Researcher: The target is a gamma-glutamylcyclotransferase family protein from Flavobacterium, and the sequence shown may be only one domain of it. The site is a mixed surface: an acidic helix, neighbouring strands with both greasy and charged residues, and the loops between them. The binder is a nanobody. These are the starting sequences.

Target: MEKLFAYASLKNEDHQKDLFGRILEGTPETLVGYILKEIQIEEEFGLVHYPIINETNKTEDTISGMLYEVTKQELNQVDRYEGLHYRRVEVHLQSNQKAWAYSAAI

Starting binder: QVQLQESGGGLVQPGGSLRLSCAASGSPVSSLDHGWYRQPPGKQREWVATIITTGDTIYADSVKGRFAISRDNAKNTVYLQMNDLKPEDTAVYYCNALKGRRASWGQGTQVTVSS

This is the structural model for those sequences.
């Protein structure tokens, strides 16, 4: 089982059903050293702005979210879903747990 | 399926204020990321503001400090409070809801800032 920190729409249960075929069990968590930003993606009906996180390494910068346990196959599905616009990175949560998160690509 | 309807647009003088509403149905507003966009006359639609499921907000530089996005979960509605309005804020304003990479859009509400 892999640990995934989700901060935006991946927390939505209908989206989880669409992506994984199940609803995930999660716990509240906080990521330190990141800020919330947006990324612009060209979609079929024009440009859409999506939330994304950027590393700052500042202890005052925090992101609230949920920690989920996912299979490696499910994590690979998220990789394909996020595509070229997001990068999967390993992060340390405020609880000292390690998890995967999706952050800005370079 | 999420359905969205904007309201609250109108004619306002420069320096004035308006509050736009985006009434949602089909999903709680707290469960999705929501945004406001605008399309000025003869220009492409541009992003204005986002509120994510946690309640955190992000703004375009052009509106930062003047506009505020918020939501009321009991009314299942997202708002855009627009203060210190300028002629360049004239546009059709749209709200959206994001379920992953799938966006649902409202029909738009016209805001005109003119003396």
């Amino acid at each position: 089982m892999e640990k995934l920190f989700a901060y935006a729409s991946l927390k939505n249960e209908d989206h989880q059903k669409d992506l994984f075929g199940r609803i995930l069990e999660g716990t509240p968590e906080t990521l330190v050293g990141y800020i919330l930003k947006e990324i612009q993606i060209e979609e079929e009906f024009g440009l859409v702005h999506y939330p994304i996180i950027n590393e700052t390494n500042k202890t005052e910068d925090t992101i609230s979210g949920m920690l989920y346990e996912v299979t490696k196959q499910e994590l690979n599905q998220v990789d394909r879903y996020e595509g070229l616009h997001y990068r999967r990175v390993e992060v340390h949560l405020q609880s000292n747990q390690k998890a995967w998160a999706y952050s800005a690509a370079i | 399926q999420v359905q969205l309807q904007e309201s609250g647009g109108g004619l306002v003088q420069p320096g004035g204020s308006l509050r736009l509403s985006c009434a949602a149905s089909g999903s709680p507003v707290s469960s999705l990321d929501h945004g406001w966009y605008r399309q000025p006359p003869g220009k492409q639609r541009e992003w204005v503001a986002t509120i994510i499921t946690t309640g955190d907000t992000i703004y375009a530089d052009s509106v930062k400090g003047r506009f505020a996005i918020s939501r009321d979960n009991a009314k299942n509605t997202v708002y855009l409070q627009m203060n210190d309005l300028k002629p360049e804020d004239t546009a059709v304003y749209y709200c959206n809801a994001l379920k992953g990479r799938r966006a649902s859009w409202g029909q738009g509400t016209q805001v005109t800032v003119s003396s």

Which residues meet in this starting model?

Modeller: Numbering simply runs along each chain. On the target, the helix offers Ser9, Lys11, Asp14, His15 and Asp18, and the strands offer Leu36, Lys37, Glu38, Ile41, Glu43, Val48, Tyr50 and Pro51. On the binder, CDR3 brings Lys99, Arg101 and Arg102, which form salt bridges with target Asp14, Glu43 and Asp18 respectively. CDR1 sits near target Ala8, Ser9 and Asn12, while CDR2 covers Leu36 to Glu38 and Ser64. All of this is modelled, and every outcome below is a computed change in binding, not one measured at the bench.

Researcher: Take CDR1 first, with the mutations Ser31Phe and Asp33Glu together. How does that variant fare?

Modeller: It ranks lower than the parent sequence, which stays as it is. Asp33's side chain hydrogen-bonds to the backbone of target Ser9; Glu33 loses that bond and rests on Ala8 and Pro51 instead. Phe31 keeps the backbone hydrogen bond to Asn12 but adds no lasting contact. The longer acid may suit this spot less well, though the paired mutations can't be separated.

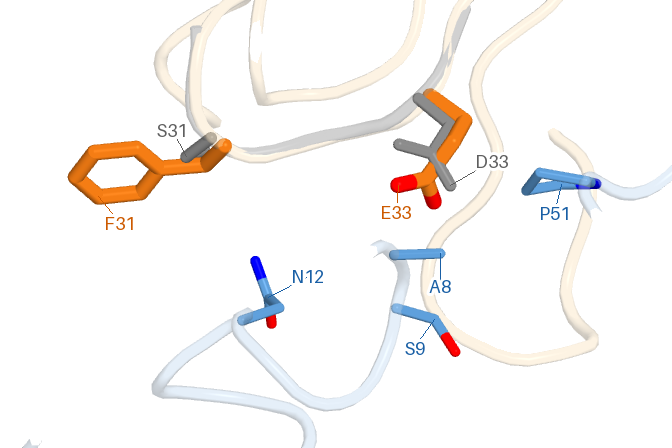
Ser31Phe and Asp33Glu near target residues Ala8, Ser9, Asn12 and Pro51, with the old side chains in gray, the new ones in orange and the target's residues in blue. Throughout, dashed lines are the polar contacts of just the one model drawn; the discussion ignores those that don't recur across predictions.

Researcher: Next come Thr54Asn in CDR2 and Lys99Arg in CDR3, made together. What changes?

Modeller: The predicted effect is positive, and this variant becomes the parent sequence. Thr54 only touches target Ser64, whereas Asn54 also hydrogen-bonds to its backbone through the side chain. At 99, Lys pairs with Asp14 alone; Arg pairs with Asp14 and Asp18 and also reaches Asn12. A positive side chain plausibly suits this acidic helix, but the gain belongs to the pair, not to either mutation.

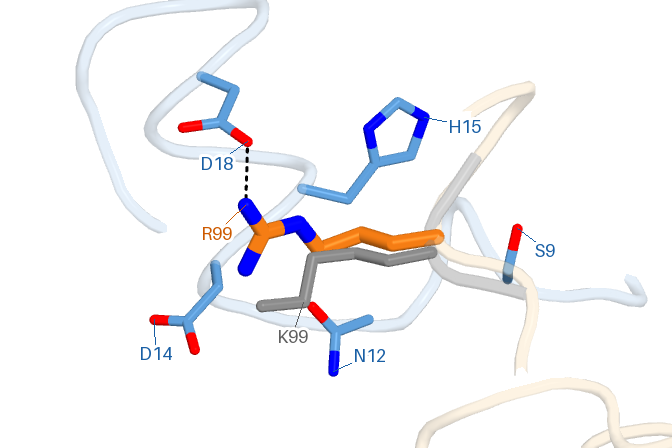
Lys99Arg beside target residues Ser9, Asn12, Asp14, His15 and Asp18.

Researcher: Arg101 is also in CDR3. What does Arg101Gln do?

Modeller: It is predicted to weaken binding, so the parent sequence is retained. Arg101 forms a salt bridge with target Glu43 and lies against Ile41, Tyr50 and Tyr81. Gln101 keeps only the Tyr50 part of that packing, though it gains a side-chain hydrogen bond to the backbone of Glu82. The likely reason is charge: neutral Gln can't replace the salt bridge to Glu43.

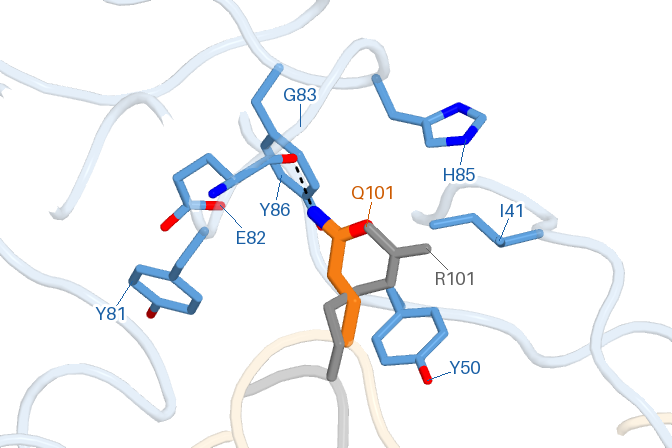
Arg101Gln with target residues Ile41, Tyr50, Tyr81, Glu82, Gly83, His85 and Tyr86.

Researcher: Between those two arginines lies Gly100. What about Gly100Thr?

Modeller: Predicted affinity decreases, and Gly100 stays. Its backbone hydrogen-bonds to target Ser9. In Thr100 the backbone bonds to His15 instead, and the new side chain meets His15 and Tyr81. Nearby, Arg99 loses its packing on Asn12 and Asp14. One inference is that a side chain takes up room here that glycine leaves free.

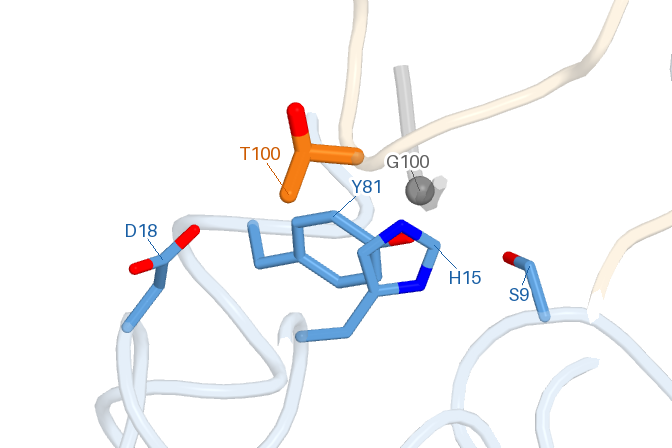
Gly100Thr near target residues Ser9, His15, Asp18 and Tyr81.

Researcher: Back in CDR2, how does Ile58Leu compare?

Modeller: This variant ranks higher and becomes the parent sequence. Ile58 and Leu58 touch the same target residues, Leu36, Lys37 and Glu38. Elsewhere, Leu98 gains contact with Val48 while Ser31 loses its backbone hydrogen bond to Asn12. The side chains are similar in size and greasiness, so the contacts don't really explain the preference.

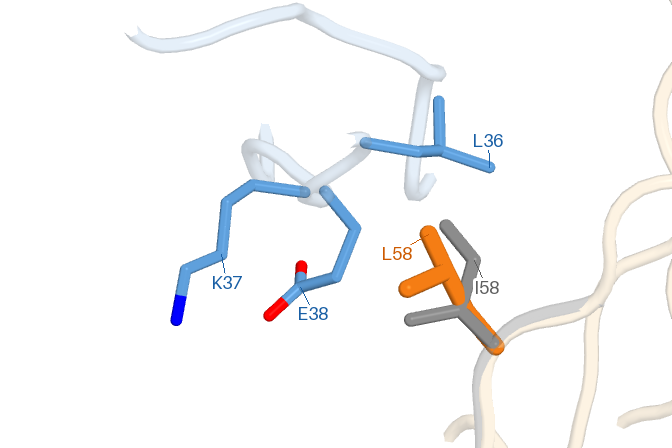
Ile58Leu over target residues Leu36, Lys37 and Glu38.

Researcher: Now His34Phe in CDR1 with Thr53Ser in CDR2. One of those positions doesn't seem to touch the target. Does the pair matter?

Modeller: The pair is predicted to strengthen binding, and both mutations are carried forward. Residue 34 has no lasting target contact as either His or Phe. Ser53 keeps Thr53's side-chain hydrogen bonds to the backbones of Tyr7 and Ala8 but gives up packing on Lys11, which Ser31 takes up. Asn54 loses its packing on Ser64. These small shifts leave the improvement unexplained, and it can't be assigned to one mutation.

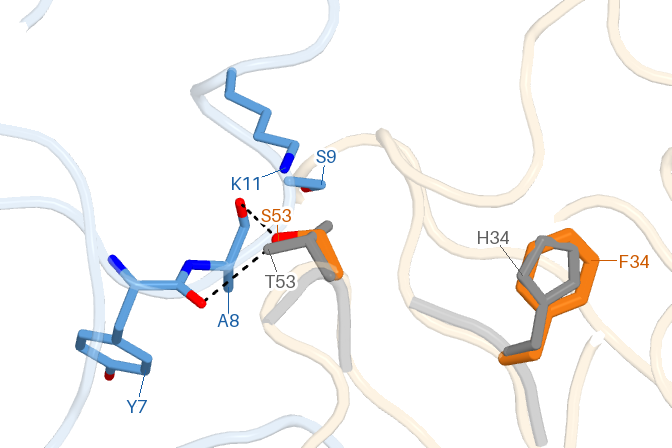
His34Phe and Thr53Ser with target residues Tyr7, Ala8, Ser9 and Lys11.

Researcher: What if Leu58Lys and Arg99Thr are made together?

Modeller: Predicted affinity decreases sharply, and the parent sequence is unchanged. Thr99 touches only target His15, losing the salt bridges to Asp14 and Asp18. Lys58 still lies on Leu36 and Glu38 but no longer on Lys37, which carries the same charge. Losing the positive charge at 99 probably hurts, although this variant can't show how much each mutation contributes.

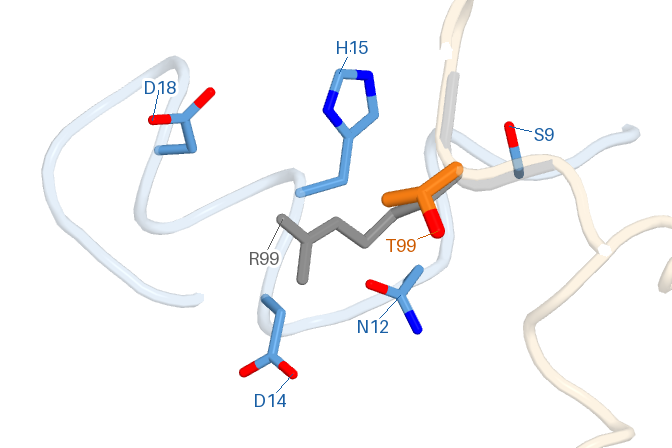
Arg99Thr facing target residues Ser9, Asn12, Asp14, His15 and Asp18.

Researcher: Gly26Leu and Asp33Gln both fall in CDR1. What is their combined effect?

Modeller: Strongly negative, in the predictions; neither mutation is kept. Gly26 only grazes target Asp14, and Leu26 makes no lasting contact. Asp33 bonds to the backbone of Ser9 and rests on Ala8 and Ser9, while Gln33 turns to the backbone of His49 and to Pro51. Ser27 also loses its hydrogen bond to Asn12. Gln is longer and uncharged, which may be why the Ser9 contact goes, but Gly26Leu could share the blame.

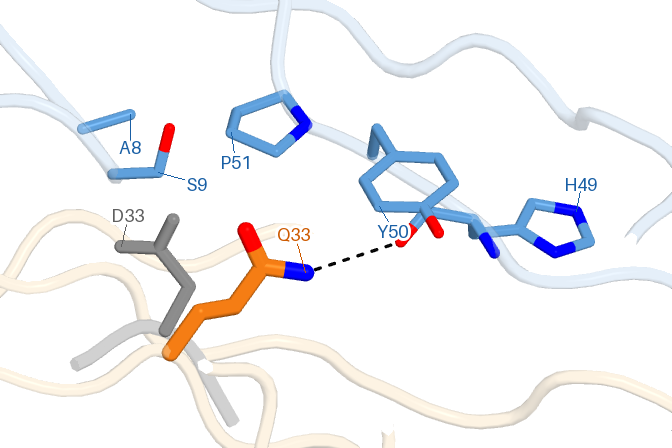
Asp33Gln near target residues Ala8, Ser9, His49, Tyr50 and Pro51.

Researcher: Ser31 sits close to target Lys11 and Asn12. How does Ser31Arg do there?

Modeller: It ranks far lower than the parent sequence, which keeps Ser31. The serine packs on Lys11 and Asn12 and hydrogen-bonds to Asn12. Arg31 has only fleeting contact with Asn12 and Glu13, and neighbouring Leu32 loses its packing on Asn12. Arg and Lys11 are both positive, so repulsion is a reasonable guess.

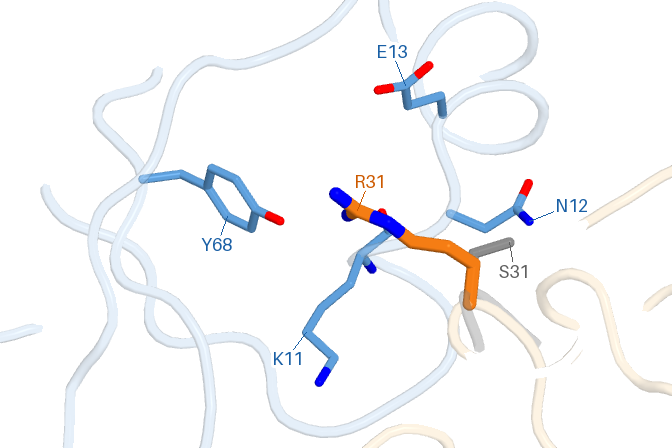
Ser31Arg near target residues Lys11, Asn12, Glu13 and Tyr68.

Researcher: At the far end of CDR3, Ala103 has no lasting target contact. What does Ala103Val do?

Modeller: It is predicted to strengthen binding, and Val103 enters the parent sequence. The larger side chain now packs on target Val48. Ser53 loses its hydrogen bond to the backbone of Tyr7 but keeps the one to Ala8. The simplest reading is that a slightly bigger greasy side chain finds a greasy partner.

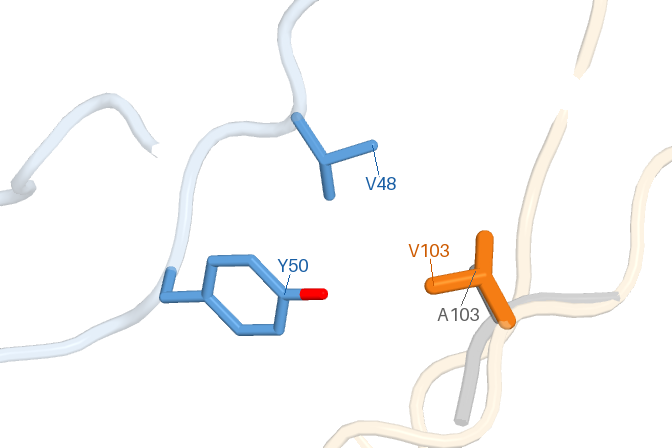
Ala103Val beside target residues Val48 and Tyr50.

Researcher: Consider two polar swaps together, Ser31Asn in CDR1 and Asn54Thr in CDR2. What happens?

Modeller: The predicted effect is negative, and large, so Ser31 and Asn54 remain. Asn31 keeps a backbone hydrogen bond to target Asn12 but loses the packing on Lys11 and Asn12. Thr54 touches Lys11 and Ser64 without Asn54's bond to the Ser64 backbone. Asp33 also loses its bond to the Ser9 backbone. Staying polar is evidently not enough here, but the pair hides which change costs more.

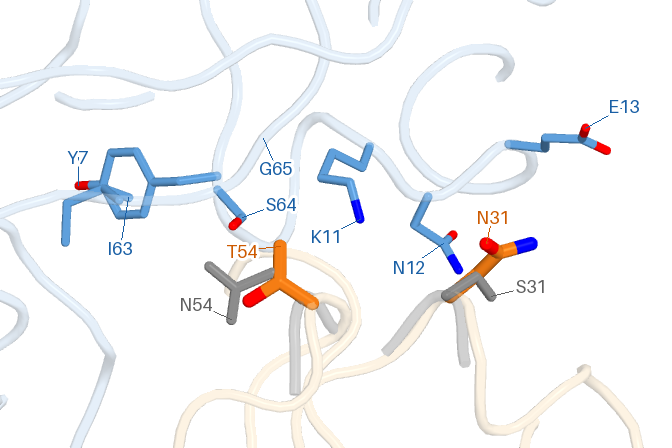
Ser31Asn and Asn54Thr with target residues Tyr7, Lys11, Asn12, Glu13, Ile63, Ser64 and Gly65.

Researcher: How about Asp56Gly in CDR2 with Leu98Phe in CDR3?

Modeller: That variant ranks lower, and the parent sequence stands. Asp56 only brushes target Leu36 and Ile63; Gly56 brushes Leu36 alone. Leu98 rests on Tyr50, and Phe98 adds Pro51. Meanwhile Arg99 loses its salt bridge with Asp14, and Arg101 its packing on Tyr81. Any benefit from the larger aromatic seems to be outweighed by those losses, with the two mutations left entangled.

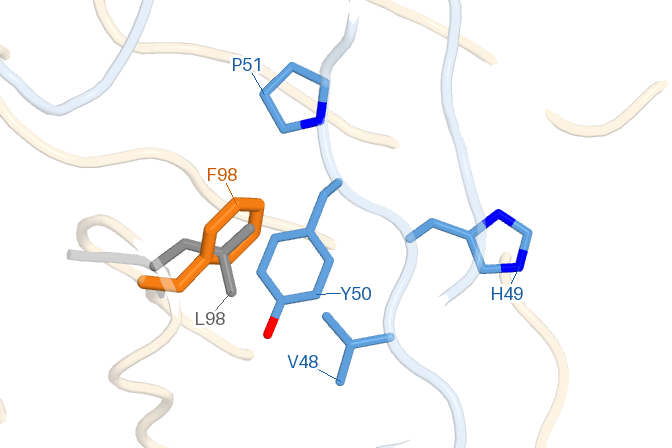
Leu98Phe over target residues Val48, His49, Tyr50 and Pro51.

Researcher: Suppose both Ser31 and Arg99 become greasy: Ser31Leu with Arg99Leu. Where does that rank?

Modeller: Far below the parent sequence, which carries on unaltered. Leu31 still packs on target Lys11 and Asn12, with a backbone hydrogen bond to Asn12. Leu99 touches Asn12 and His15 but can't form the salt bridges to Asp14 and Asp18. The missing charge is a likely factor, though Ser31Leu may contribute.

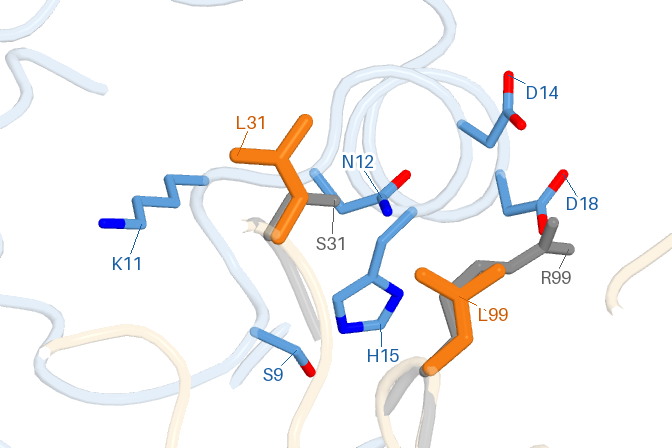
Ser31Leu and Arg99Leu near target residues Ser9, Lys11, Asn12, Asp14, His15 and Asp18.

Researcher: Asn96, at the start of CDR3, hardly meets target Val48. What does Asn96Lys do?

Modeller: Predicted affinity decreases markedly, and Asn96 is retained. Yet Lys96 gains contacts: it packs on Val48, and its side chain hydrogen-bonds to the backbone of His49. Elsewhere, Leu32 loses Asn12 and Arg101 loses its packing on Ile41. The contacts alone don't account for so large a drop; placing a charge beside greasy Val48 may be part of it.

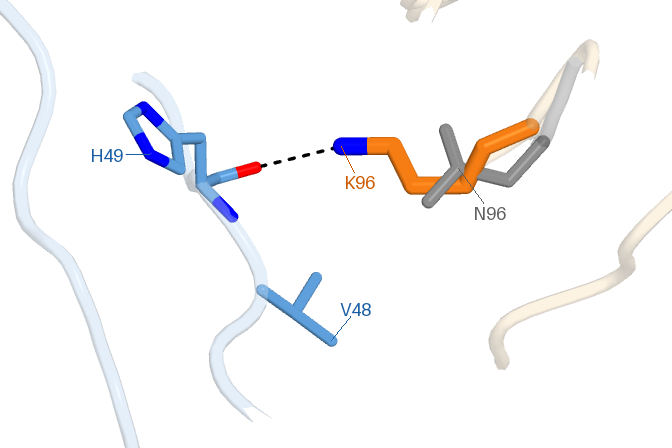
Asn96Lys near target residues Val48 and His49.

Researcher: Position 99 on its own, then. Can an aromatic serve, as in Arg99Phe?

Modeller: Not according to the predictions: binding weakens greatly, and Arg99 stays. Phe99 still packs on target Asn12, Asp14, His15 and Asp18, as a broad side chain can, but the salt bridges to Asp14 and Asp18 are gone. With no other mutation involved, the result suggests that touching the acids doesn't replace pairing with their charge.

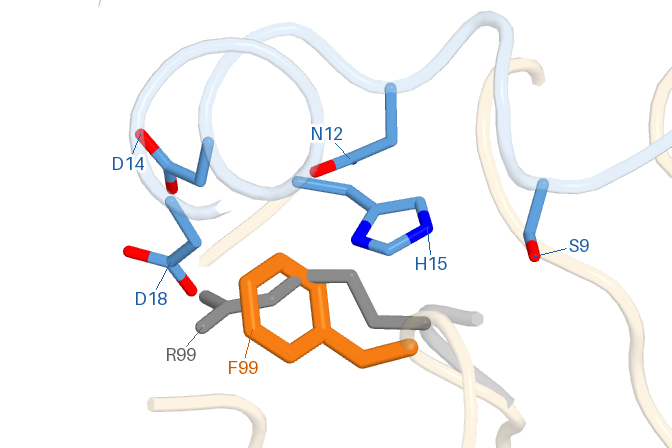
Arg99Phe with target residues Ser9, Asn12, Asp14, His15 and Asp18.

Researcher: And a smaller greasy side chain at the same place, Arg99Ile?

Modeller: It too ranks lower, though the drop isn't described as large, and the parent sequence holds. Ile99 rests only on target His15, losing the salt bridges and the contact with Asn12. Again the missing positive charge is the probable cause. The contacts don't say why Ile is penalised less than Phe, which touches more of the helix.

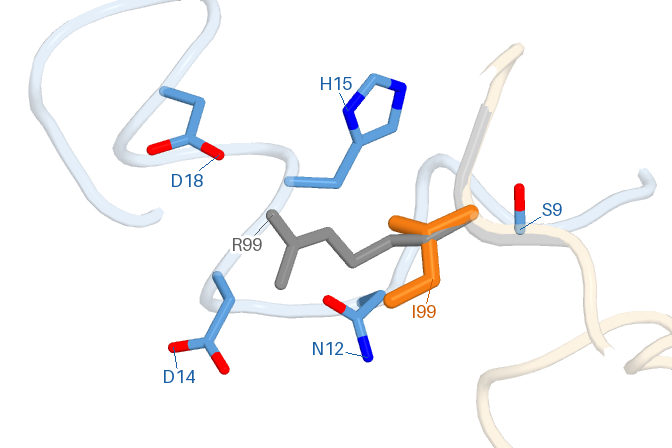
Arg99Ile beside target residues Ser9, Asn12, Asp14, His15 and Asp18.

Researcher: Gly100 again, this time with the largest side chain: Gly100Trp. What is the outcome?

Modeller: The mutation is predicted to weaken binding severely, so glycine remains. Trp100 keeps the backbone hydrogen bond to target Ser9, spreads over Leu10, His15, Leu19, Val78, Tyr81 and Glu82, and hydrogen-bonds to Glu82. Arg101, however, loses its backbone hydrogen bond to Tyr81. The contact list looks richer, so it doesn't explain the fall; the sheer bulk may carry a cost that contacts don't show.

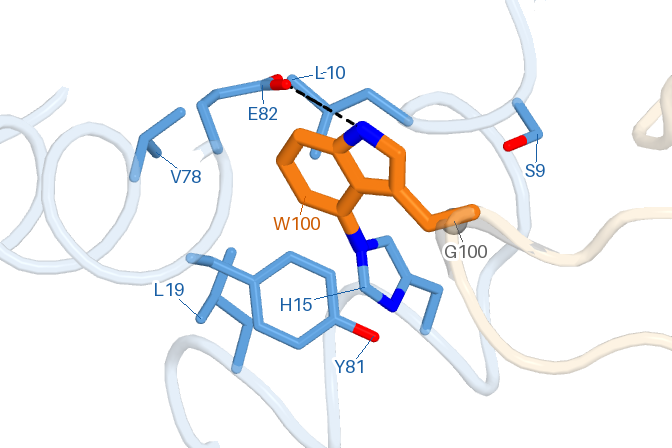
Gly100Trp among target residues Ser9, Leu10, His15, Leu19, Val78, Tyr81 and Glu82.

Researcher: Finally for CDR3, Leu98Gln and Gly100Val together. How do they rank?

Modeller: Much lower than the parent sequence, and neither is adopted. Gln98 packs on target Val48 and Tyr50 and bonds to the His49 backbone through its side chain. Val100 touches His15 and Tyr81 but loses the backbone bond to Ser9, while Arg101 loses Ile41 and its backbone bond to Tyr81. Added bulk at 100 is a plausible problem, but the polar swap at 98 can't be cleared.

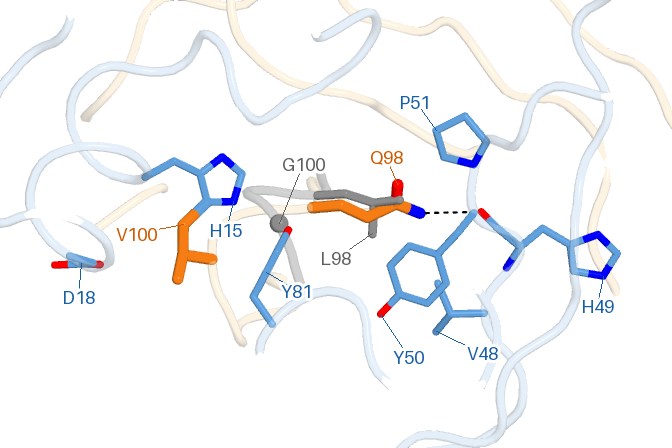
Leu98Gln and Gly100Val near target residues His15, Asp18, Val48, His49, Tyr50, Pro51 and Tyr81.

Researcher: Which design stands as the overall best, and how does it compare with the start?

Modeller: The best is the parent sequence that includes Ala103Val. Relative to the start it carries His34Phe, Thr53Ser, Thr54Asn, Ile58Leu, Lys99Arg and Ala103Val, and it ranks far higher in predicted binding. The modelled interface is confident, but whether it really binds is unknown.

Final binder: QVQLQESGGGLVQPGGSLRLSCAASGSPVSSLDFGWYRQPPGKQREWVATIISNGDTLYADSVKGRFAISRDNAKNTVYLQMNDLKPEDTAVYYCNALRGRRVSWGQGTQVTVSS

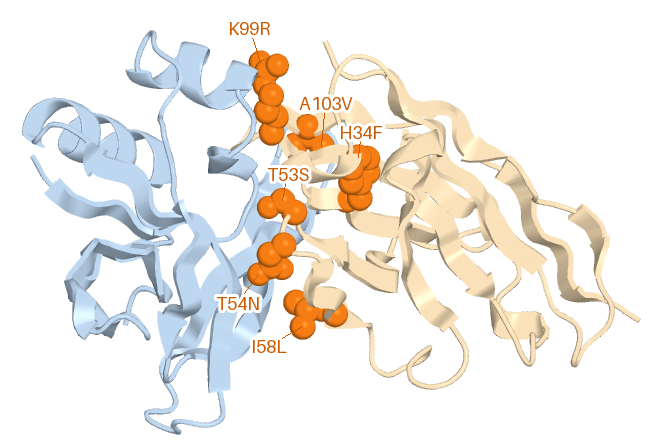
The whole final complex, with the target in pale blue, the binder in pale orange and the side chains that differ from the start as orange spheres.

Researcher: What, then, does this target want from a binder?

Modeller: Above all, the predictions favor positive charge opposite its acids. Arg99 faces Asp14 and Asp18, and every replacement tried there ranks lower, including Phe and Ile on their own. Arg101 faces Glu43, and Gln is a poor substitute. Between them, position 100 favors glycine: Thr and Trp each rank lower alone, as does Val in a pair.

In CDR1, small, polar Ser31 is favored beside Lys11 and Asn12. Arg is strongly disfavored there, while Phe, Asn and Leu fail only in pairs. Asp33, which bonds to the Ser9 backbone, also looks worth keeping, though Glu and Gln were tested only alongside other mutations.

In CDR2, Leu58 is preferred to Ile over Leu36, Lys37 and Glu38. Ser53 and Asn54 suit the nearby backbone, with credit shared with their partner mutations. In CDR3, Val103 gives Val48 a modest greasy partner, and Leu98 remains the safer choice over Tyr50, on paired evidence only.

What to avoid is losing the charge at 99 or 101, adding bulk at 100, or placing a positive side chain at 31 or 96. The broader lesson is that extra contacts are no guarantee: Lys96 and Trp100 both gain them and still rank far lower.